# A minibinder against antibiotic biosynthesis monooxygenase

A lone glycine, set in a helix among alanines, marks this site on antibiotic biosynthesis monooxygenase from Acetobacteraceae.

Target sequence, possibly a single domain: MSDLSTNILTIIAEIYIRPEHKDAILGAVAACVIASRLEPSNISYDCKRDQNDPKHLVFIEQWESLDALLIHEQTAHFLAMKETFTAGLERPLTVTLLEPCPRMA

Starting minibinder, 88 residues: SDEGLSPEEKEDKRYAIMGFNLVLTMYASLLLKVVNGEIPKSKEEKKASIRTILGSIDLIKMAMKKQLGVTVNGYEVIKKRAEAVLAQ

Co-folded model of the target and the binder:
Amino acid sequence: MSDLSTNILTIIAEIYIRPEHKDAILGAVAACVIASRLEPSNISYDCKRDQNDPKHLVFIEQWESLDALLIHEQTAHFLAMKETFTAGLERPLTVTLLEPCPRMA
Amino acid sequence: SDEGLSPEEKEDKRYAIMGFNLVLTMYASLLLKVVNGEIPKSKEEKKASIRTILGSIDLIKMAMKKQLGVTVNGYEVIKKRAEAVLAQ
């Protein structure tokens, strides 16, 4: 394993909810936020709404490692949420993996 | 009642209860299929799957109680069947 296993992984994920699926998605998102924060290797997990578009939600996550994220992606709360995305999003889920910007530290 | 919660906090709680119930239902259904042998797995893979599913159900029940004040009392029959498989 590379020495990068000590680097905190930061993730931005974005969804746009179809209005007719709002209840199913928001329920699954709320459960996923609460349960993800209980995972041993989760540093933080938040979902916030775009002030200018109430259908646009942004996940802001920090994980201890890539392995922690891979474990998270196998959890019940994650898989249940992803299931609601299949029919419930008006655009594909987007995910951005971020690292520290060395010159900005 | 939800005393001390803002309207937004009450709405978040309602959605969280809906989401946790969905996840519990999905895991209970999967657990039953594994216990009944409906998914092709070796004996050791079957046991590993059961342990993982039971752990996830317990985590969700704990989150519901700790974060929402909701006690989940279901799933005991399938849990006991699953534990019997682990004992084989």

Every structure and every shift in binding described here comes from prediction, not measurement. Each round alters the reference, meaning the best design so far, and is compared with it.

## Positions along binder helices 1 and 2

Round 1 makes F20W in helix 1, and with it in the sequence, predicted affinity is lower. Tryptophan enlarges the aromatic side chain, but neither this variant nor the start can be placed reliably on the target, so no contact explains the loss.

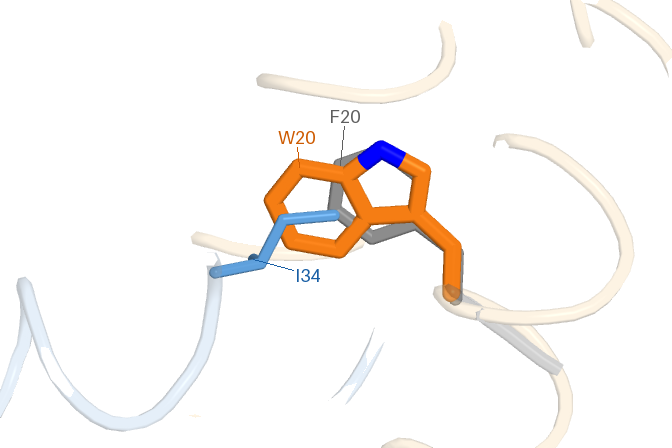
F20W near target I34, with the old binder laid onto the new pose, the old side chain gray, the new one orange and the target blue. Dashes in these pictures mark polar contacts in a single prediction; a bond that most other predictions lack is treated as absent in the text.

Round 2 evaluates A16Q and F20E in helix 1 with L59F in helix 2. This binder is predicted to bind more weakly than the reference. Two nonpolar side chains turn polar and a leucine becomes aromatic, but their effects cannot be separated, and the binding geometry remains uncertain.

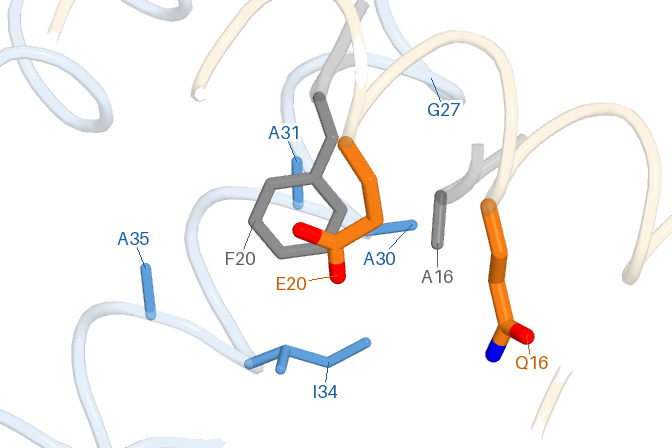
F20E and A16Q with target G27, A30, A31, I34 and A35.

In the E11K variant of round 3, modelled recognition of the target is poorer. The change reverses a charge on helix 1, and there is no dependable pose to show why that matters.

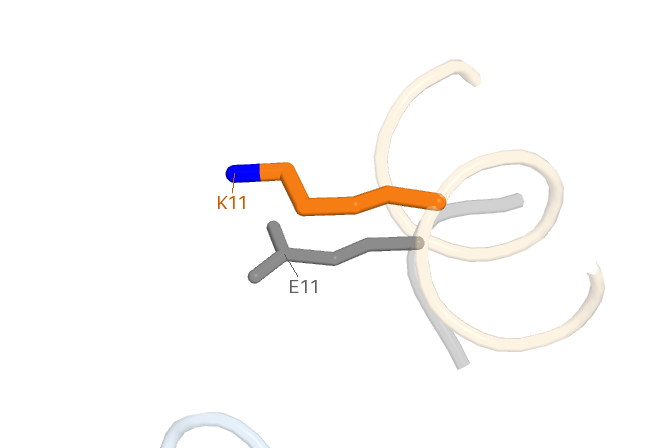
E11K, with the old binder laid onto the new pose and no target residue close enough to draw.

Round 4's Q67Y form is predicted to perform on a par with the reference. Where the start has no trustworthy contacts, this helix 2 tyrosine rests against target I34 and L38. The nonpolar contact brings no clear advantage, and Q67 stays.

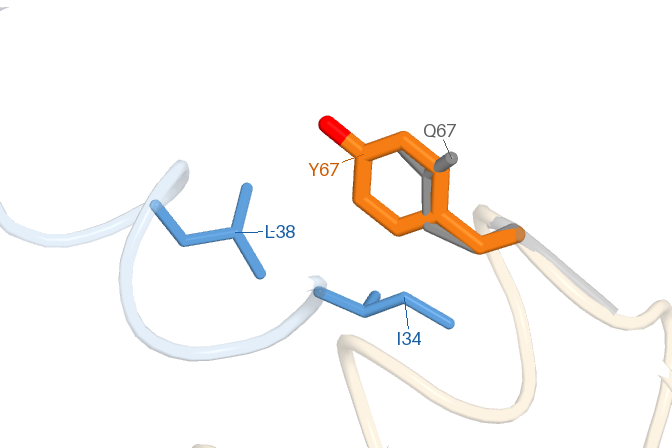
Q67Y with target I34 and L38.

Round 5 combines A16M and Y27M in helix 1 with M62W in helix 2, and computed recognition is poorer than in the reference. Two positions gain bulk and one loses a ring. The placement is unresolved, and no single change can be blamed.

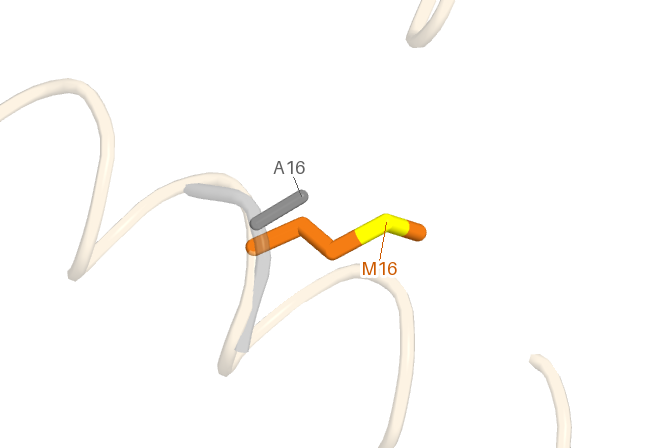
A16M, with the old binder laid onto the new pose and no target residue within drawing range.

After F20D in round 6, the binder is expected to hold the target more loosely than the reference does. Neither has a reliable pose. Since both aspartate and tryptophan lose to phenylalanine, position 20 may need nonpolar character and a particular size.

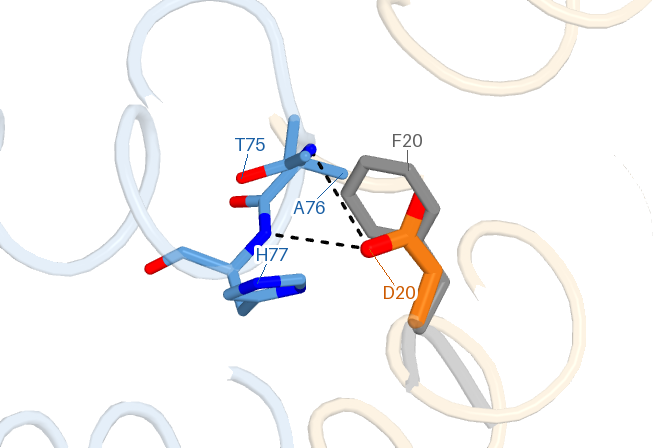
F20D near target T75, A76 and H77, with the old binder laid onto the new pose.

Once round 7 puts A16E, L22E and V23I into helix 1, predicted affinity is lower. Two new negative charges may disrupt a nonpolar surface, though no settled pose supports that idea. The start remains the reference.

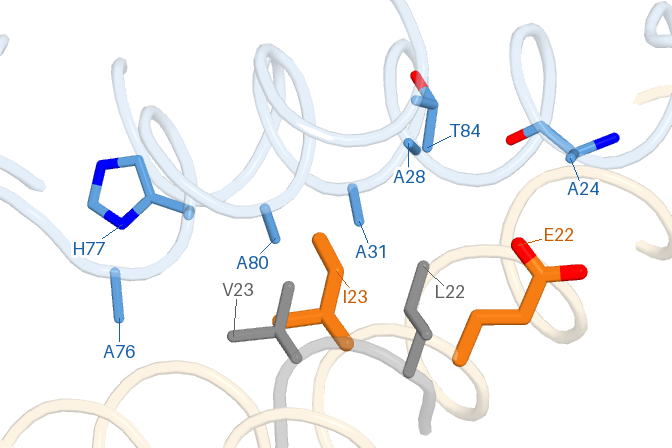
V23I and L22E with target A24, A28, A31, A76, H77, A80 and T84.

Round 8 evaluates M26L in helix 1 with S56N and A63V in helix 2. This binder is predicted to bind more strongly than the reference, and it now takes a well-defined position. Binder L26 lies against target A80 and binder V63 against target L38, while binder N56 has no consistent partner. The two nonpolar contacts plausibly anchor both helices, although no change is tested alone. All three carry forward into the new reference.

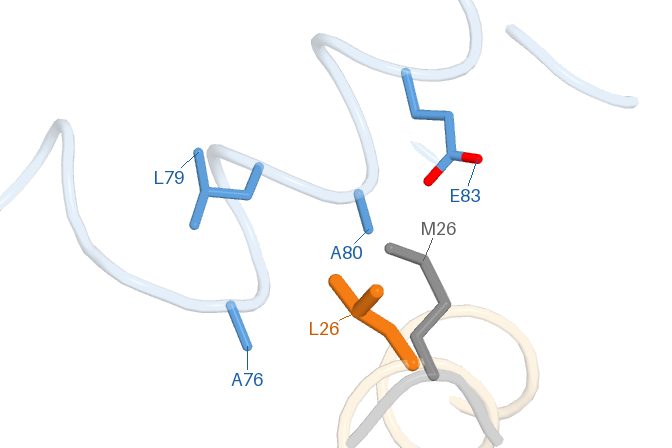
M26L with target A76, L79, A80 and E83.

## The face opposite target D23 to A35

In round 9's G19L, L26I and L68I variant, modelled recognition is far poorer. In the reference, binder G19 on helix 1 grazes target G27, A28 and A31, binder L26 meets target A80, and binder L68 on helix 2 brushes target I34. The variant loses that defined placement. Leucine may not fit where glycine lets the helices approach closely, but either isoleucine could also contribute.

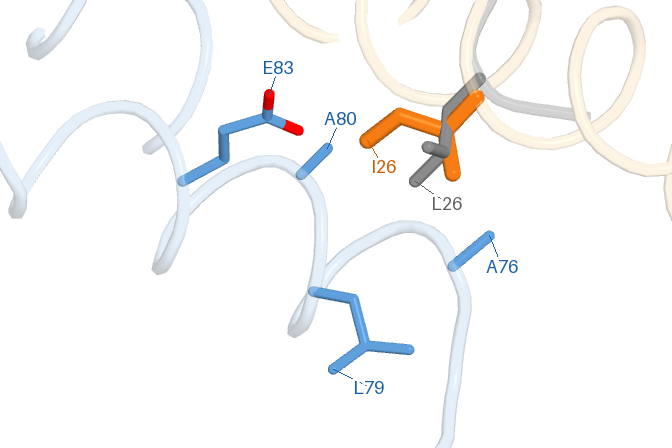
L26I near target A76, L79, A80 and E83, with the variant laid onto the earlier design's pose.

Round 10's Y15Q form is predicted to perform far worse than the reference. Binder Y15, on helix 1, hydrogen-bonds to target D23 and lies across target D23, L26 and G27. With glutamine the pose becomes uncertain. Glutamine can form hydrogen bonds too, but probably cannot replace a flat ring over the space that the target's glycine leaves open.

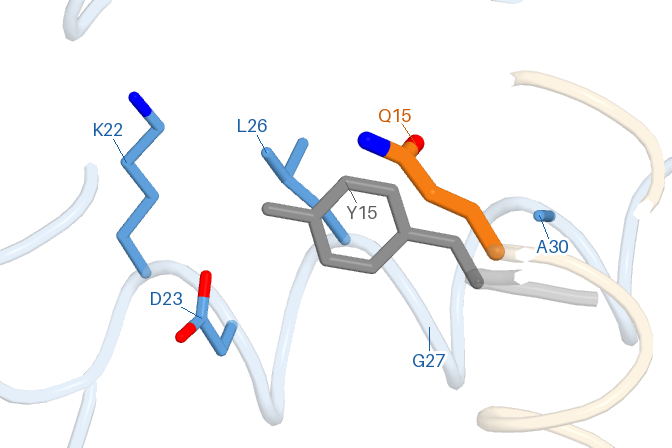
Y15Q with target K22, D23, L26, G27 and A30.

Round 11 makes G19F, F20L and L22Y in helix 1, and computed recognition is much poorer than in the reference. Beforehand, binder G19 sits close to the target helix, binder F20 covers target A31, I34 and A35, and binder L22 meets target A80. Afterwards no reliable arrangement remains. Crowding by the new rings and loss of the old one are both possible causes.

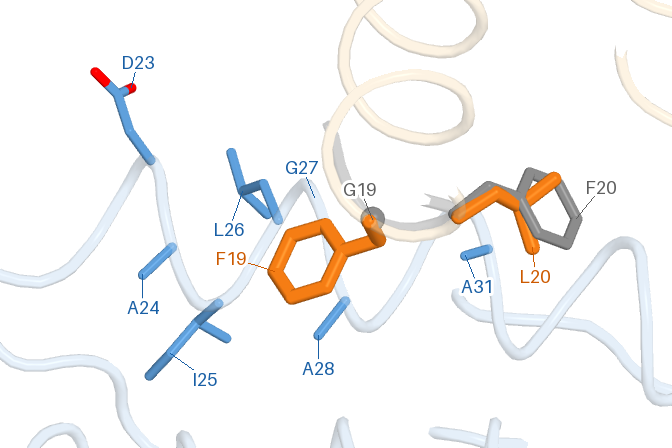
G19F and F20L near target D23 through A28 and A31, with the variant laid onto the earlier design's pose.

After F20L alone in round 12, the binder is expected to hold on far more loosely than the reference does. The contact with target A31, I34 and A35 gives way to an uncertain pose. Leucine is still hydrophobic, so this patch seems to call for phenylalanine's shape and reach. This change could by itself account for the previous round's loss.

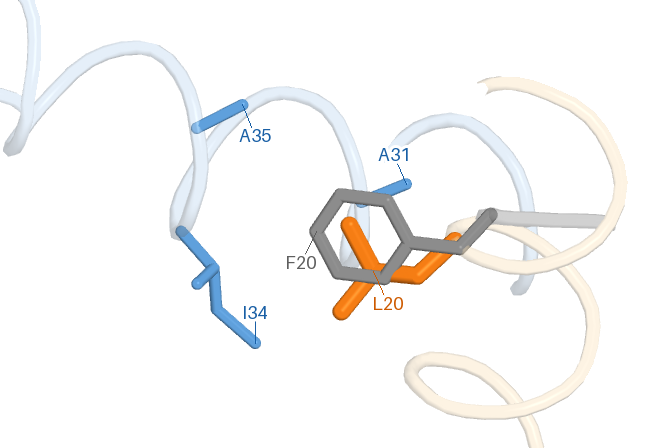
F20L with target A31, I34 and A35.

With L68E in the sequence in round 13, predicted affinity is much lower. Binder L68 only skims target I34, yet the variant has no dependable placement. So light a contact hardly explains the loss. A charge beside a nonpolar patch may be costly, or the leucine may support the binder's own fold.

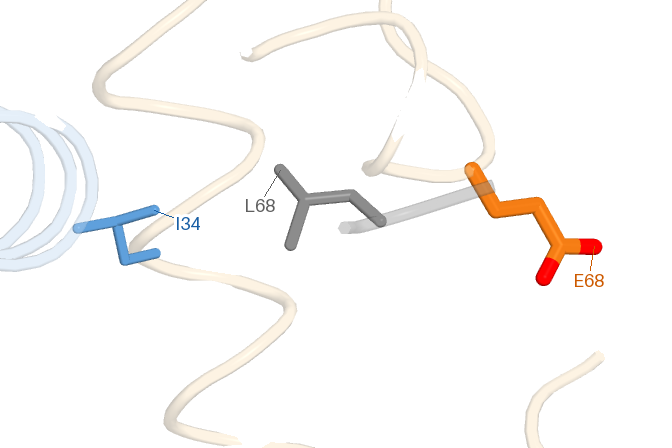
L68E with target I34.

Round 14 evaluates Y15F, and this binder is predicted to bind more weakly than the reference. The ring still covers target D23, L26 and G27, but the hydrogen bond to D23 goes with the hydroxyl. The loss is smaller than with Y15Q, suggesting that the ring does much of the work and the hydroxyl adds to it. The round 8 design remains the reference.

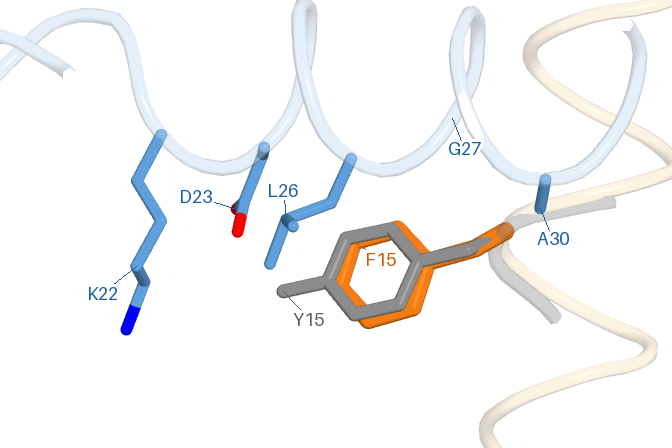
Y15F with target K22, D23, L26, G27 and A30.

## Around target L38, A30 and A76

In round 15's V63I variant, modelled recognition is far better. On binder helix 2, valine reaches only target L38, whereas isoleucine also reaches target A35. The extra carbon probably fills space above the small alanine while preserving the branched, nonpolar shape. I63 carries forward into the new reference.

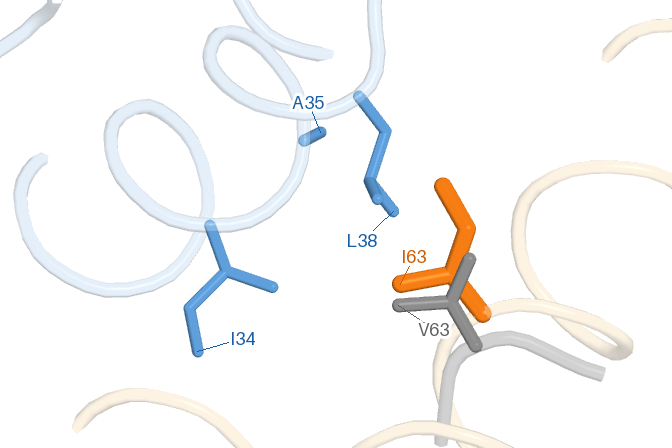
V63I with target I34, A35 and L38.

Round 16's A16M form is predicted to perform far worse than the reference. Binder A16, on helix 1, sits against target A30, and with methionine the binder has no settled position. Two alanines in contact leave little room, so a long side chain probably forces the helices apart. The losing combinations of rounds 2, 5 and 7 also enlarge this residue. A16 stays.

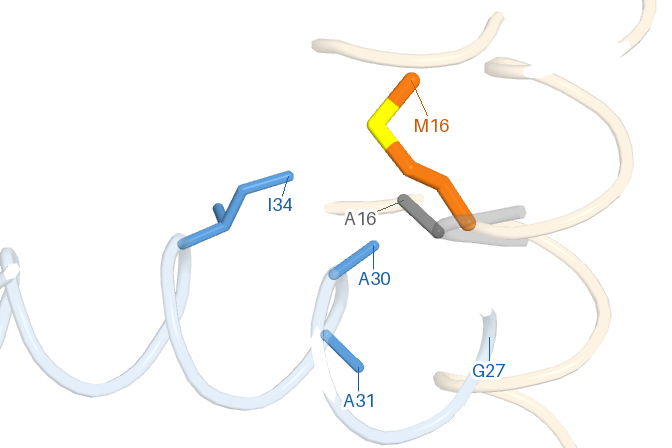
A16M with target G27, A30, A31 and I34.

In the Y27Q variant of round 17, computed recognition is improved over the reference. Both side chains rest on target A76 from helix 1, and the new contact appears elsewhere, between binder V23 and target H77. The slimmer glutamine may let the helix settle closer. Q27 carries forward into the new reference.

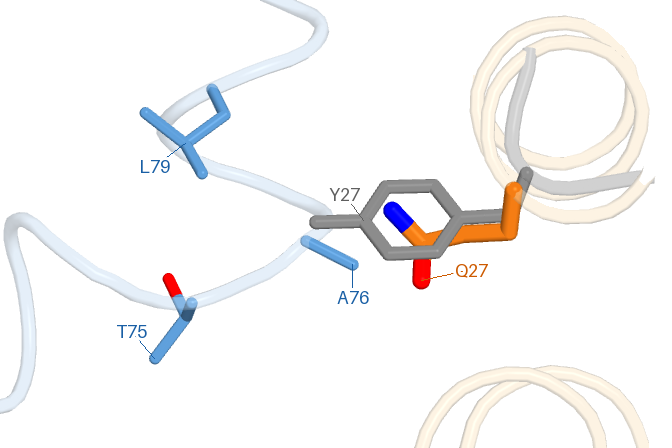
Y27Q with target T75, A76 and L79.

After D12G in round 18, the binder is expected to hold the target about as tightly as the reference does. Either residue at this helix 1 position makes only glancing contact with target A30, so the side chain seems to contribute little. D12 stays.

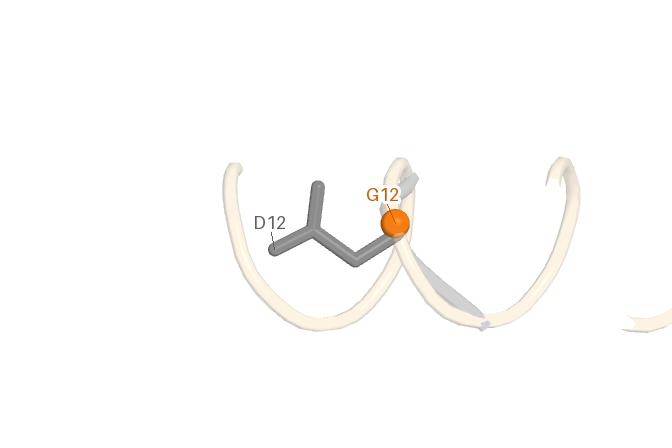
D12G, with no target residue close enough to draw.

## The whole interface

The best design is that of round 17, which carries M26L, Y27Q, S56N and A63I relative to the start. It is predicted to bind far better than the start, and its interface is modelled with confidence.

Final sequence: SDEGLSPEEKEDKRYAIMGFNLVLTLQASLLLKVVNGEIPKSKEEKKASIRTILGNIDLIKMIMKKQLGVTVNGYEVIKKRAEAVLAQ

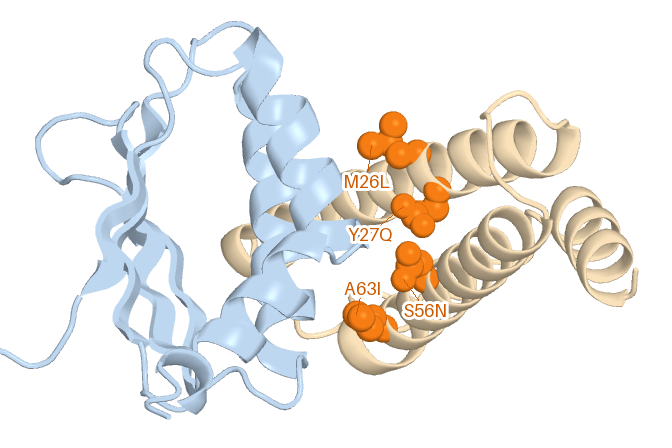
The final complex, with the target pale blue, the binder pale orange and the side chains that differ from the start as orange spheres.

The predictions favor a largely nonpolar binder face with closely matched side-chain sizes. On helix 1, that means tyrosine at position 15, covering target L26 and G27 and hydrogen-bonding to target D23, and phenylalanine at 20, over target A31, I34 and A35. Binder V23, L26 and Q27 together cover target A76, H77, A80 and E83, with glutamine preferred to tyrosine at 27. On helix 2, isoleucine is favored at 63, spanning target A35 and L38. Binder Q67 lies against target I34 and L38, and binder N56 reaches target A76 in the final model, though its own contribution is untested.

The predictions disfavor bulk at binder position 16, loss of the ring or hydroxyl at 15, every tested replacement of F20, and glutamate at 68. They also lean toward keeping glycine at 19, opposite the target's own glycine, although larger residues there are tried only alongside other changes.